# Mutating an antibody against a Halobacterial output domain-containing protein

A proline in a loop of the target, a Halobacterial output domain-containing protein, is touched by both chains of the starting antibody Fv. Around it lie leucines, a short strand and helices bearing acidic side chains.

Target sequence: MTLQEGQRVKLAADLRLTDPIEVSGAVIGILSLAADTAGTVEEVVEHVREDADVREYERLKSLLDSYGDGMPPESRRQLEEKVGALHPAWAAFQEQGPLVTVQVRFDNGLILSASPQDLYVSV

Starting antibody: VH: EVQLVESGAEVKKPGSSVKVSCKASGGDFNGYSFSWVRQAPGQGLEWMGGIMVIMGAENYAQKFQGRVTITADRSTSTVYMELSGLRSEDTAVYYCARRNIYTGNRALLLWGRGTLVTVSS VL: QSVLTQPPSASGTPGQRVTISCSGSSSNIGSHDVYWYQQLPGTAPKLLIYRNNERRSGVPDRFSGSKSGTSASLAISGLRSEDEADYYCATSRGILGPWVFGGGTKLTVL

Here is the predicted structure of the unmutated complex.
Amino acid sequence: MTLQEGQRVKLAADLRLTDPIEVSGAVIGILSLAADTAGTVEEVVEHVREDADVREYERLKSLLDSYGDGMPPESRRQLEEKVGALHPAWAAFQEQGPLVTVQVRFDNGLILSASPQDLYVSV
Amino acid sequence: EVQLVESGAEVKKPGSSVKVSCKASGGDFNGYSFSWVRQAPGQGLEWMGGIMVIMGAENYAQKFQGRVTITADRSTSTVYMELSGLRSEDTAVYYCARRNIYTGNRALLLWGRGTLVTVSS
Amino acid sequence: QSVLTQPPSASGTPGQRVTISCSGSSSNIGSHDVYWYQQLPGTAPKLLIYRNNERRSGVPDRFSGSKSGTSASLAISGLRSEDEADYYCATSRGILGPWVFGGGTKLTVL
């Protein structure tokens, strides 16, 4: 499920927001949020991902699709081989989908920016 | 090559503890959550718990609450699972597996080959 | 007993179509996407189907997933001997699970 701006959500699990705070080797505090802490989605950001093998696959695939029918057979075969060698990296990248982060304002006043969508469930 | 490499097989006595490591290669450690899934001989898959590396958040299956601890070491890109109070029914193959936390695909896409832990007297 | 119920076994002959069911409830299949994992003998599970009906890259199109209400199904058409494996349906509530696996179905190809 893709989150939308204005959607009511709650945390799916307890979160520890910081490492334990230590003074002279003793833990003095931990900042955390409990499961089911409610909030509102304020922002949803889709991030562009870059991967060198994915870029090369897309470049070579575009050449094959655009010019392949006009290539000498040996040139076409070599290009198909290179595209095929990169396809697994491209496919693995695609099945993850876009990278998405959200900003949630919790009812207690805390804001989590750039957090994973899947940290939350619908209320 | 991106892979998860678990520590080697172990033989343990009842009542003791085991700590299994899972080293992630490829340097992508901080953007993932890791799960531990076990499988007793001839049995199905059983999720034990998981950790989200970047926010230090952990969750455990109720069955293992109080006996299992999952930790991560960002400096070595390694996740650990420690199970205490071992019994014969804890004999199983223990898998680590991961997903990217920022994508819409919840699937555990990358799995280790598993570590056999045998509990016998 | 598993929260997600699968038949413990299924069988077919090469070329046949086999379906594997997965029954759950409104709190799991009814609210969350279904994932299918294949486990070949002696190996780790691997993702086959994600988000109910999406095939992982490299998975033949004779594998298909579907979901209706609180039940899900994996269909394998054109059955081959290499499809002999254990199949698990699963759901997750989020980044930290909990993952819930079905009990698994052993598929035998006769």

No assay lies behind what follows: every structure is a prediction, and every outcome is computed from it. Antibody residues are marked HC (heavy chain) or LC (light chain) and numbered sequentially along each chain, while unmarked residues belong to the target.

The proline is Pro116, which meets HC Ile101, HC Tyr102 and LC Ile95. Nearby, Asp118 forms salt bridges with HC Arg99 and HC Arg106, and on another helix Glu95 pairs with LC Arg56. Each step is compared with the working design, the best one so far.

## HC p.Met55Tyr

The mutation HC p.Met55Tyr, in CDR-H2, is expected to help. Methionine only grazes Arg16, Ser115, Pro116 and Leu119. Tyrosine packs against Leu15, Leu17, Pro116 and Leu119, and its backbone hydrogen-bonds to that of Arg16. A broad, rigid ring probably covers this hydrophobic patch better than a flexible chain does. HC Tyr55 enters the working design.

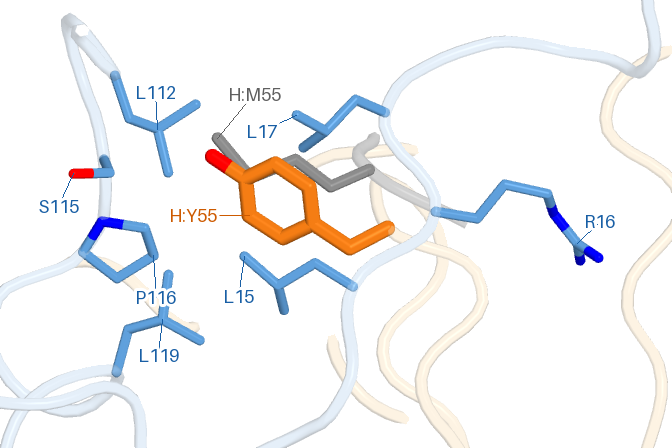
HC p.Met55Tyr beside Leu15, Arg16, Leu17, Pro116 and Leu119, with the old side chain gray, the new one orange and target residues blue. These views use one predicted model apiece and draw its polar contacts as dashes; a bond that most other predictions lack is treated as absent in the text.

## LC p.Asp33Asn

In CDR-L1, LC p.Asp33Asn is predicted to be neutral. Neither side chain makes steady contact, so the charge removed has no evident partner on the target. Elsewhere HC Tyr102 slips from Leu99 and HC Leu109 from Gln96, at no apparent cost. The working design is unchanged.

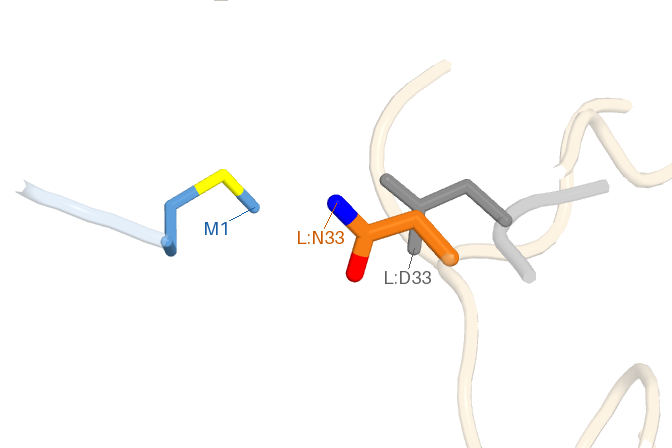
LC p.Asp33Asn, shown with the target's Met1.

## LC p.Asn53Asp

The calculation is indifferent to LC p.Asn53Asp, which is not kept. This CDR-L2 position has no stable contact before or after, which probably explains why an added charge matters little. HC Tyr102 again loses Leu99.

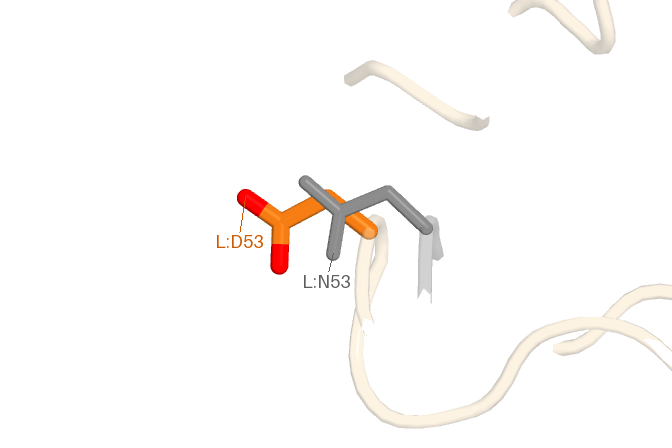
LC p.Asn53Asp, with no target residue near enough to draw.

## HC p.Arg106Asn and LC p.Ser57Arg

Together, HC p.Arg106Asn and LC p.Ser57Arg give a poorer predicted binder and are discarded. In CDR-H3, the short, neutral asparagine forfeits the salt bridge to Asp118. In CDR-L2, serine's packing on Ala91 and backbone hydrogen bond to Glu95 give way to an arginine that merely brushes Gln94. HC Thr103 and HC Leu109 also leave Gln96, and LC Tyr50 stops packing on Glu95. Either mutation could be responsible.

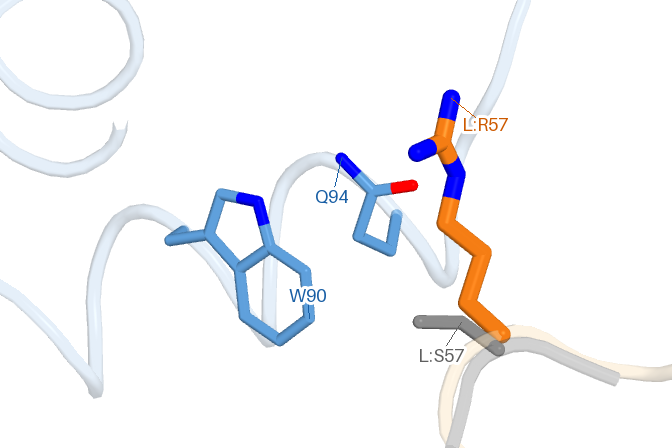
LC p.Ser57Arg near Trp90 and Gln94, with the old binder overlaid on the new pose.

## LC p.Ser57Thr and LC p.Gly94Arg

The pair LC p.Ser57Thr and LC p.Gly94Arg is expected to hurt and is dropped. Threonine only skims Ala91 and Glu95, without serine's backbone hydrogen bond. In CDR-L3, the glycine that lay lightly against Asp118 becomes an arginine packed on Ala12. Its neighbor LC Ile95 loses Pro116, and HC Leu109 loses Gln96. The added bulk may displace the loops, though the mutations' effects cannot be separated.

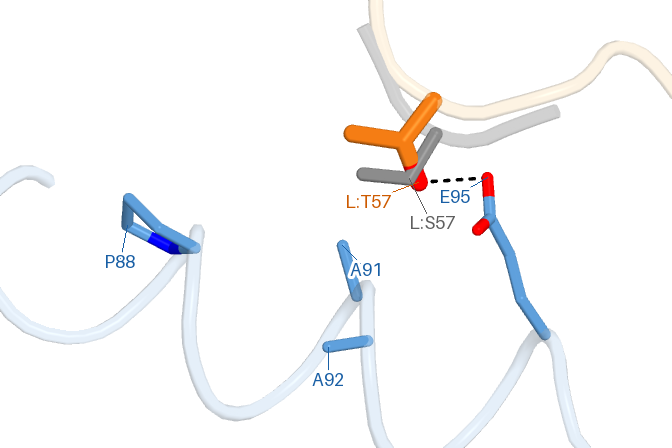
LC p.Ser57Thr facing Pro88, Ala91, Ala92 and Glu95.

## LC p.Ser57Pro

LC p.Ser57Pro is predicted to be harmless, but is not adopted. Proline lacks an amide hydrogen, and the backbone hydrogen bond to Glu95 disappears. Its ring packs on both Ala91 and Glu95, which may compensate. HC Leu109 moves from Gln96 to Glu95, while LC Tyr50 stops packing there.

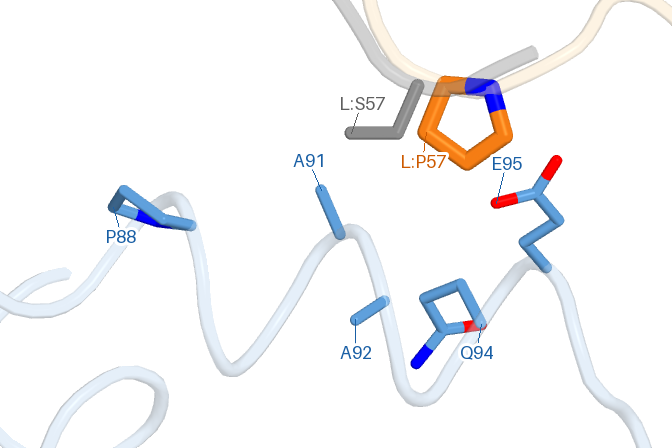
LC p.Ser57Pro against Pro88, Ala91, Gln94 and Glu95.

## LC p.Ile95Phe

With LC p.Ile95Phe, predicted binding stays about level, so the isoleucine remains. This CDR-L3 residue packs on Pro116 and Asp118 and makes a backbone hydrogen bond to the latter. Phenylalanine gives up Pro116 and the bond, but covers Ala12, Ala13, Asp118 and Leu119, apparently an even trade.

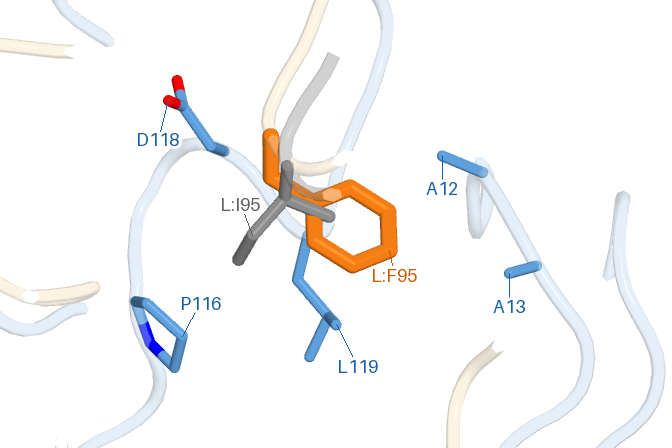
LC p.Ile95Phe among Ala12, Ala13, Pro116, Asp118 and Leu119.

## HC p.Ile101Thr and LC p.Tyr50Met

The calculation disfavors HC p.Ile101Thr combined with LC p.Tyr50Met, and neither is kept. Threonine in CDR-H3 still meets Pro116, though with less nonpolar surface. At the framework position, methionine preserves tyrosine's packing on Glu95 but not its hydrogen bond to that residue's backbone. HC Ala57 gains Leu15 as HC Tyr55 loses Leu119. Poorer proline coverage and the missing hydroxyl are both plausible causes.

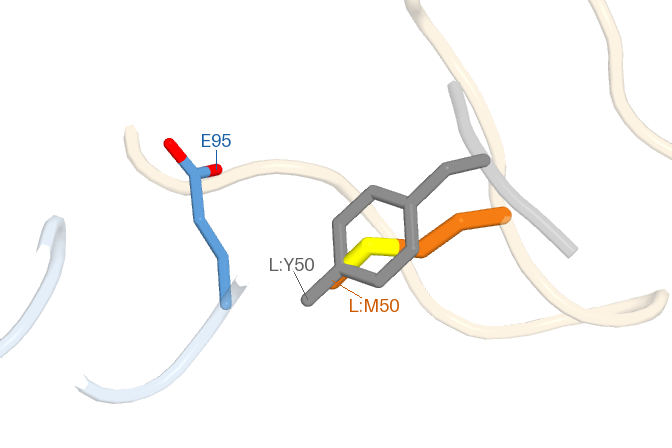
LC p.Tyr50Met next to Glu95.

## LC p.Arg56Tyr and LC p.Gly94Arg

Pairing LC p.Arg56Tyr with LC p.Gly94Arg is predicted to be deleterious, and the working design stands. The CDR-L2 arginine's packing and salt bridge with Glu95 are replaced by a tyrosine's faint contact with Ala92 and Glu95. LC Arg94 trades glycine's light touch on Asp118 for packing on Ala12 and a hydrogen bond to its backbone. Both pairs containing LC Arg94 fare worse, but both also loosen the hold on Glu95, so the cause is uncertain.

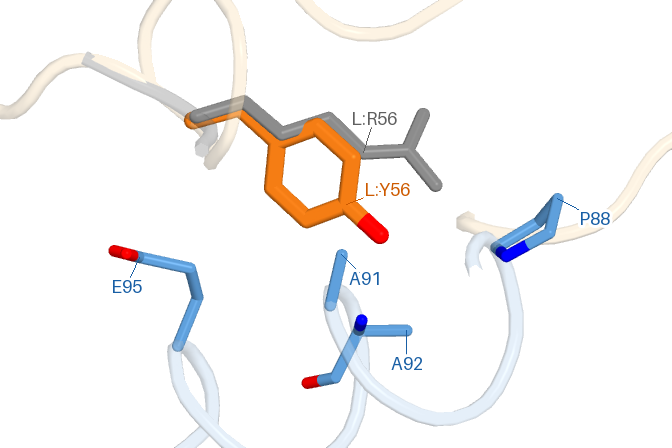
LC p.Arg56Tyr near Ala91, Ala92 and Glu95, with the old binder superimposed on the new pose.

## HC p.Gly56Asp and HC p.Thr103Asp

HC p.Gly56Asp with HC p.Thr103Asp is predicted to be harmful and is set aside. In CDR-H2, aspartate turns a glancing contact with Arg16 into packing and a salt bridge. In CDR-H3, aspartate keeps threonine's packing on Gln96 and adds a hydrogen bond to the Gly97 backbone. LC Ser57 gains packing on Glu95, while HC Tyr102 loses Leu99 and HC Leu109 loses Gln96. These contacts do not explain the decline. Carboxylates may be costly to bury against an already acidic protein.

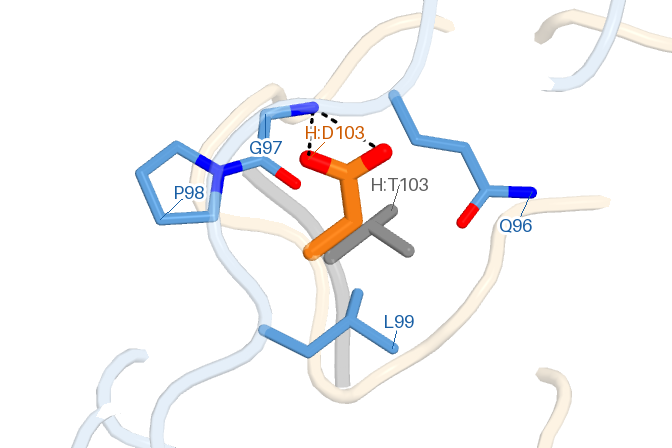
HC p.Thr103Asp beside Gln96, Gly97, Pro98 and Leu99.

## HC p.Leu109Glu

Predicted binding hardly responds to HC p.Leu109Glu, which is not retained. The CDR-H3 leucine packs on Gln96, whereas glutamate scarcely reaches it, and LC Ser57 picks up packing on Glu95. The leucine's contact seems to be peripheral.

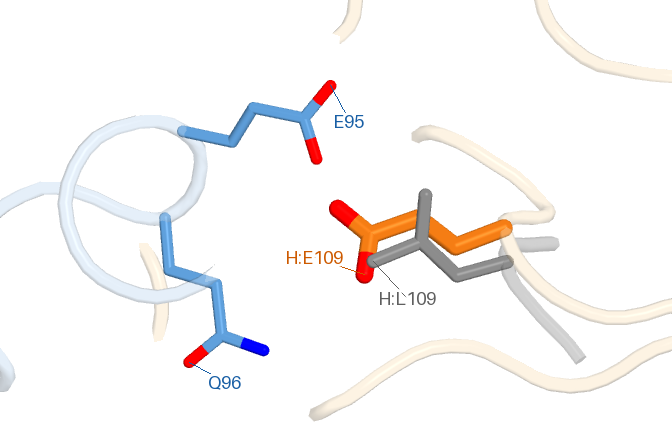
HC p.Leu109Glu near Glu95 and Gln96.

## HC p.Ile101Met and LC p.Arg56Ser

The combination of HC p.Ile101Met and LC p.Arg56Ser is predicted to be neutral and is not carried forward. Methionine maintains hydrophobic packing on Pro116, and serine replaces the Glu95 salt bridge with a hydrogen bond. HC Tyr102 exchanges Leu99 for Ser115, LC Ser57 gains Ala92, and HC Leu109 leaves Gln96. Glu95 may therefore accept an uncharged donor, unless the methionine masks a loss.

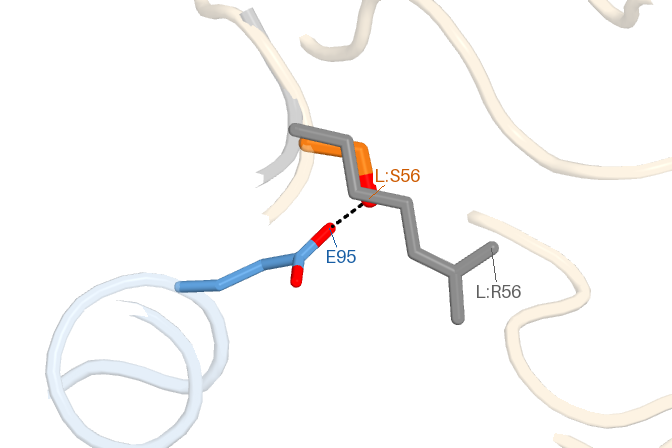
LC p.Arg56Ser opposite Glu95.

## HC p.Tyr102Arg

HC p.Tyr102Arg yields a far poorer predicted binder and is rejected. The CDR-H3 tyrosine packs on Leu99, Thr101 and Pro116 while pairing backbones with Val100. Arginine retains the pairing and Thr101, and adds a hydrogen bond to the Ala114 backbone, but abandons Leu99 and Pro116. LC Ile95 also loses Pro116, and HC Leu109 loses Gln96. Since Leu99 is lost harmlessly in other steps, the likelier cause is exchanging a ring against the proline for a flexible, charged chain.

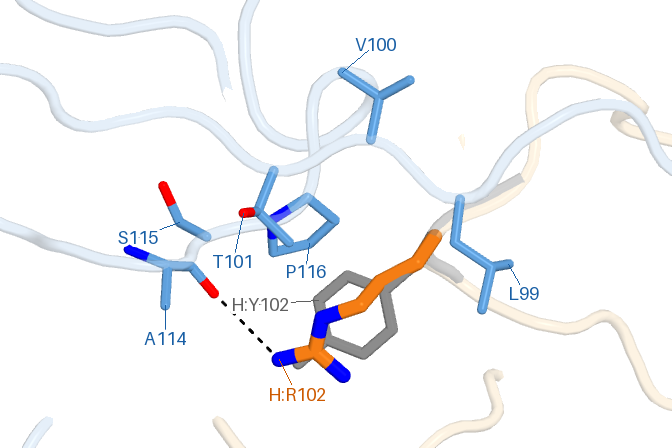
HC p.Tyr102Arg amid Leu99, Val100, Thr101, Ala114 and Pro116.

## HC p.Leu109Gln

HC p.Leu109Gln is expected neither to help nor to hurt, so leucine stays. Glutamine gives up the packing on Gln96 and finds no lasting partner. As with glutamate, this suggests that the position contributes little.

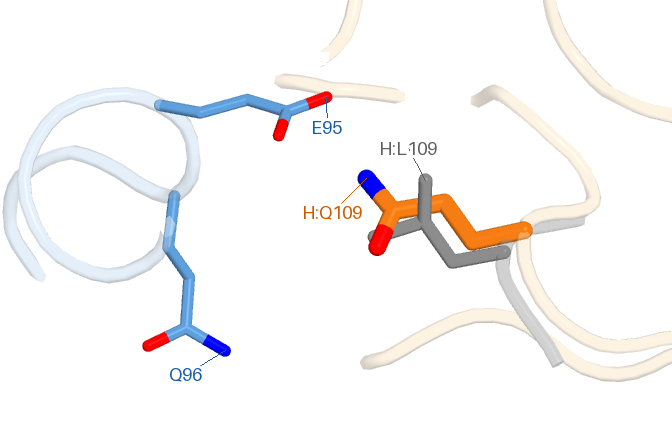
HC p.Leu109Gln, shown with Glu95 and Gln96.

## HC p.Tyr55Phe and HC p.Thr103Ser

Made together, HC p.Tyr55Phe and HC p.Thr103Ser are predicted to be harmless, and the working design is unaltered. Phenylalanine keeps Leu15 and the backbone bond to Arg16, but packs on Leu112 in place of Leu17, Pro116 and Leu119. Serine packs on Gln96 as threonine does and also hydrogen-bonds to its backbone, while HC Leu109 lets go of it. The ring at HC position 55 appears to matter more than its hydroxyl.

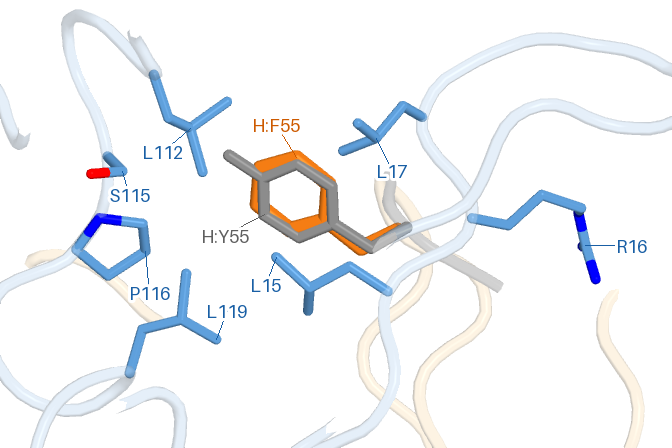
HC p.Tyr55Phe among Leu15, Arg16, Leu17, Leu112 and Pro116.

## HC p.Val53Ala and HC p.Asn105Leu

The calculation favors HC p.Val53Ala with HC p.Asn105Leu, and both join the working design. The CDR-H2 position has no steady contact as valine or alanine. In CDR-H3, an asparagine that by now only grazes Glu95 and Gln96 becomes a leucine packed on Gln96. HC Thr103 gains a hydrogen bond to Gln96, although HC Leu109 loses that residue and LC Ile95 loses Pro116. A closer fit around the glutamine is a plausible explanation, but the alanine could act indirectly, and neither mutation is tested alone.

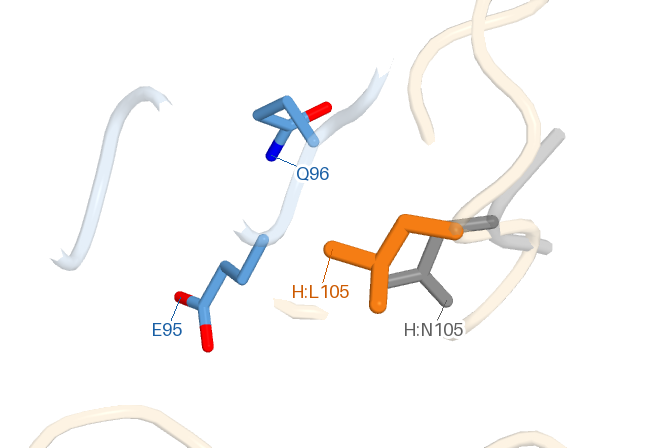
HC p.Asn105Leu beside Glu95 and Gln96.

## HC p.Tyr55Gln

HC p.Tyr55Gln is predicted to be strongly deleterious, so tyrosine is retained. Glutamine still meets Leu15 and hydrogen-bonds to the Arg16 backbone, but loses Leu17, Pro116, Leu119 and the backbone-to-backbone pairing. The HC Thr103 bond to Gln96 disappears, LC Ser57 shifts its packing from Ala91 to Glu95, and LC Ile95 gains Leu119. Taken with methionine and phenylalanine, the result suggests that this hydrophobic patch prefers an aromatic ring.

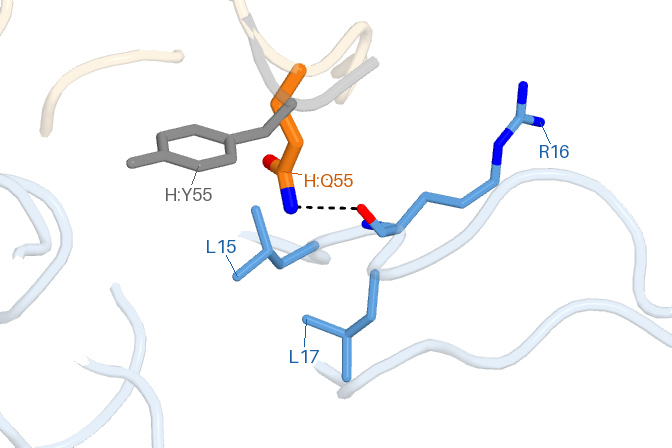
HC p.Tyr55Gln near Leu15, Arg16 and Leu17, with the old binder laid over the new pose.

## What the target asks of a binder

The best design carries HC p.Val53Ala, HC p.Met55Tyr and HC p.Asn105Leu. It is a far better predicted binder than the starting antibody, with a moderately confident modelled interface.

Final antibody: VH: EVQLVESGAEVKKPGSSVKVSCKASGGDFNGYSFSWVRQAPGQGLEWMGGIMAIYGAENYAQKFQGRVTITADRSTSTVYMELSGLRSEDTAVYYCARRNIYTGLRALLLWGRGTLVTVSS VL: QSVLTQPPSASGTPGQRVTISCSGSSSNIGSHDVYWYQQLPGTAPKLLIYRNNERRSGVPDRFSGSKSGTSASLAISGLRSEDEADYYCATSRGILGPWVFGGGTKLTVL

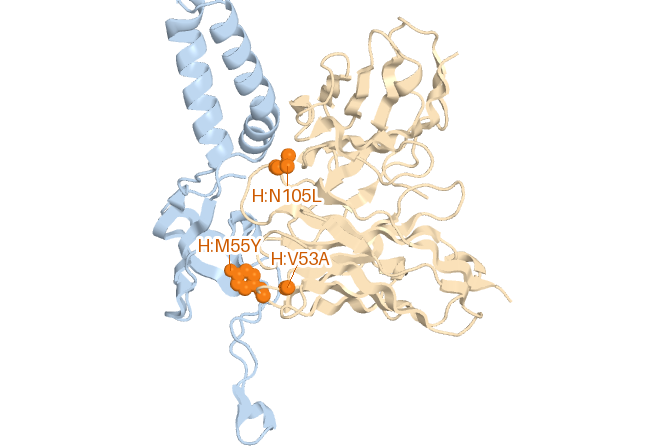
The final complex, with the target pale blue, the binder pale orange and side chains that differ from the start as orange spheres.

The predictions favor aromatic rings on this site's nonpolar surfaces, each accompanied by backbone pairing. HC Tyr55 covers Leu15, Leu17, Pro116 and Leu119 while bonding to Arg16, and HC Tyr102 lies on Leu99, Thr101 and Pro116 while bonding to Val100. Hydrophobic residues at HC 52, HC 101 and LC 95 complete the packing. At Gln96, the favored arrangement, on evidence from paired mutations, is leucine at HC 105 and a small hydroxyl-bearing residue at HC 103.

The favored designs also give the acidic residues partners: HC Arg99 and HC Arg106 for Asp118, and for Glu95 a hydrogen-bond donor at LC 56 beside serine or proline at LC 57. LC 33, LC 53 and HC 109 tolerate the substitutions tried.

Above all, the calculation disfavors replacing the ring at HC 55 with glutamine or that at HC 102 with arginine. Less certainly, it argues against arginine at LC 94, aspartates at HC 56 and HC 103 together, and combinations that strip polar contacts from Glu95 or Asp118.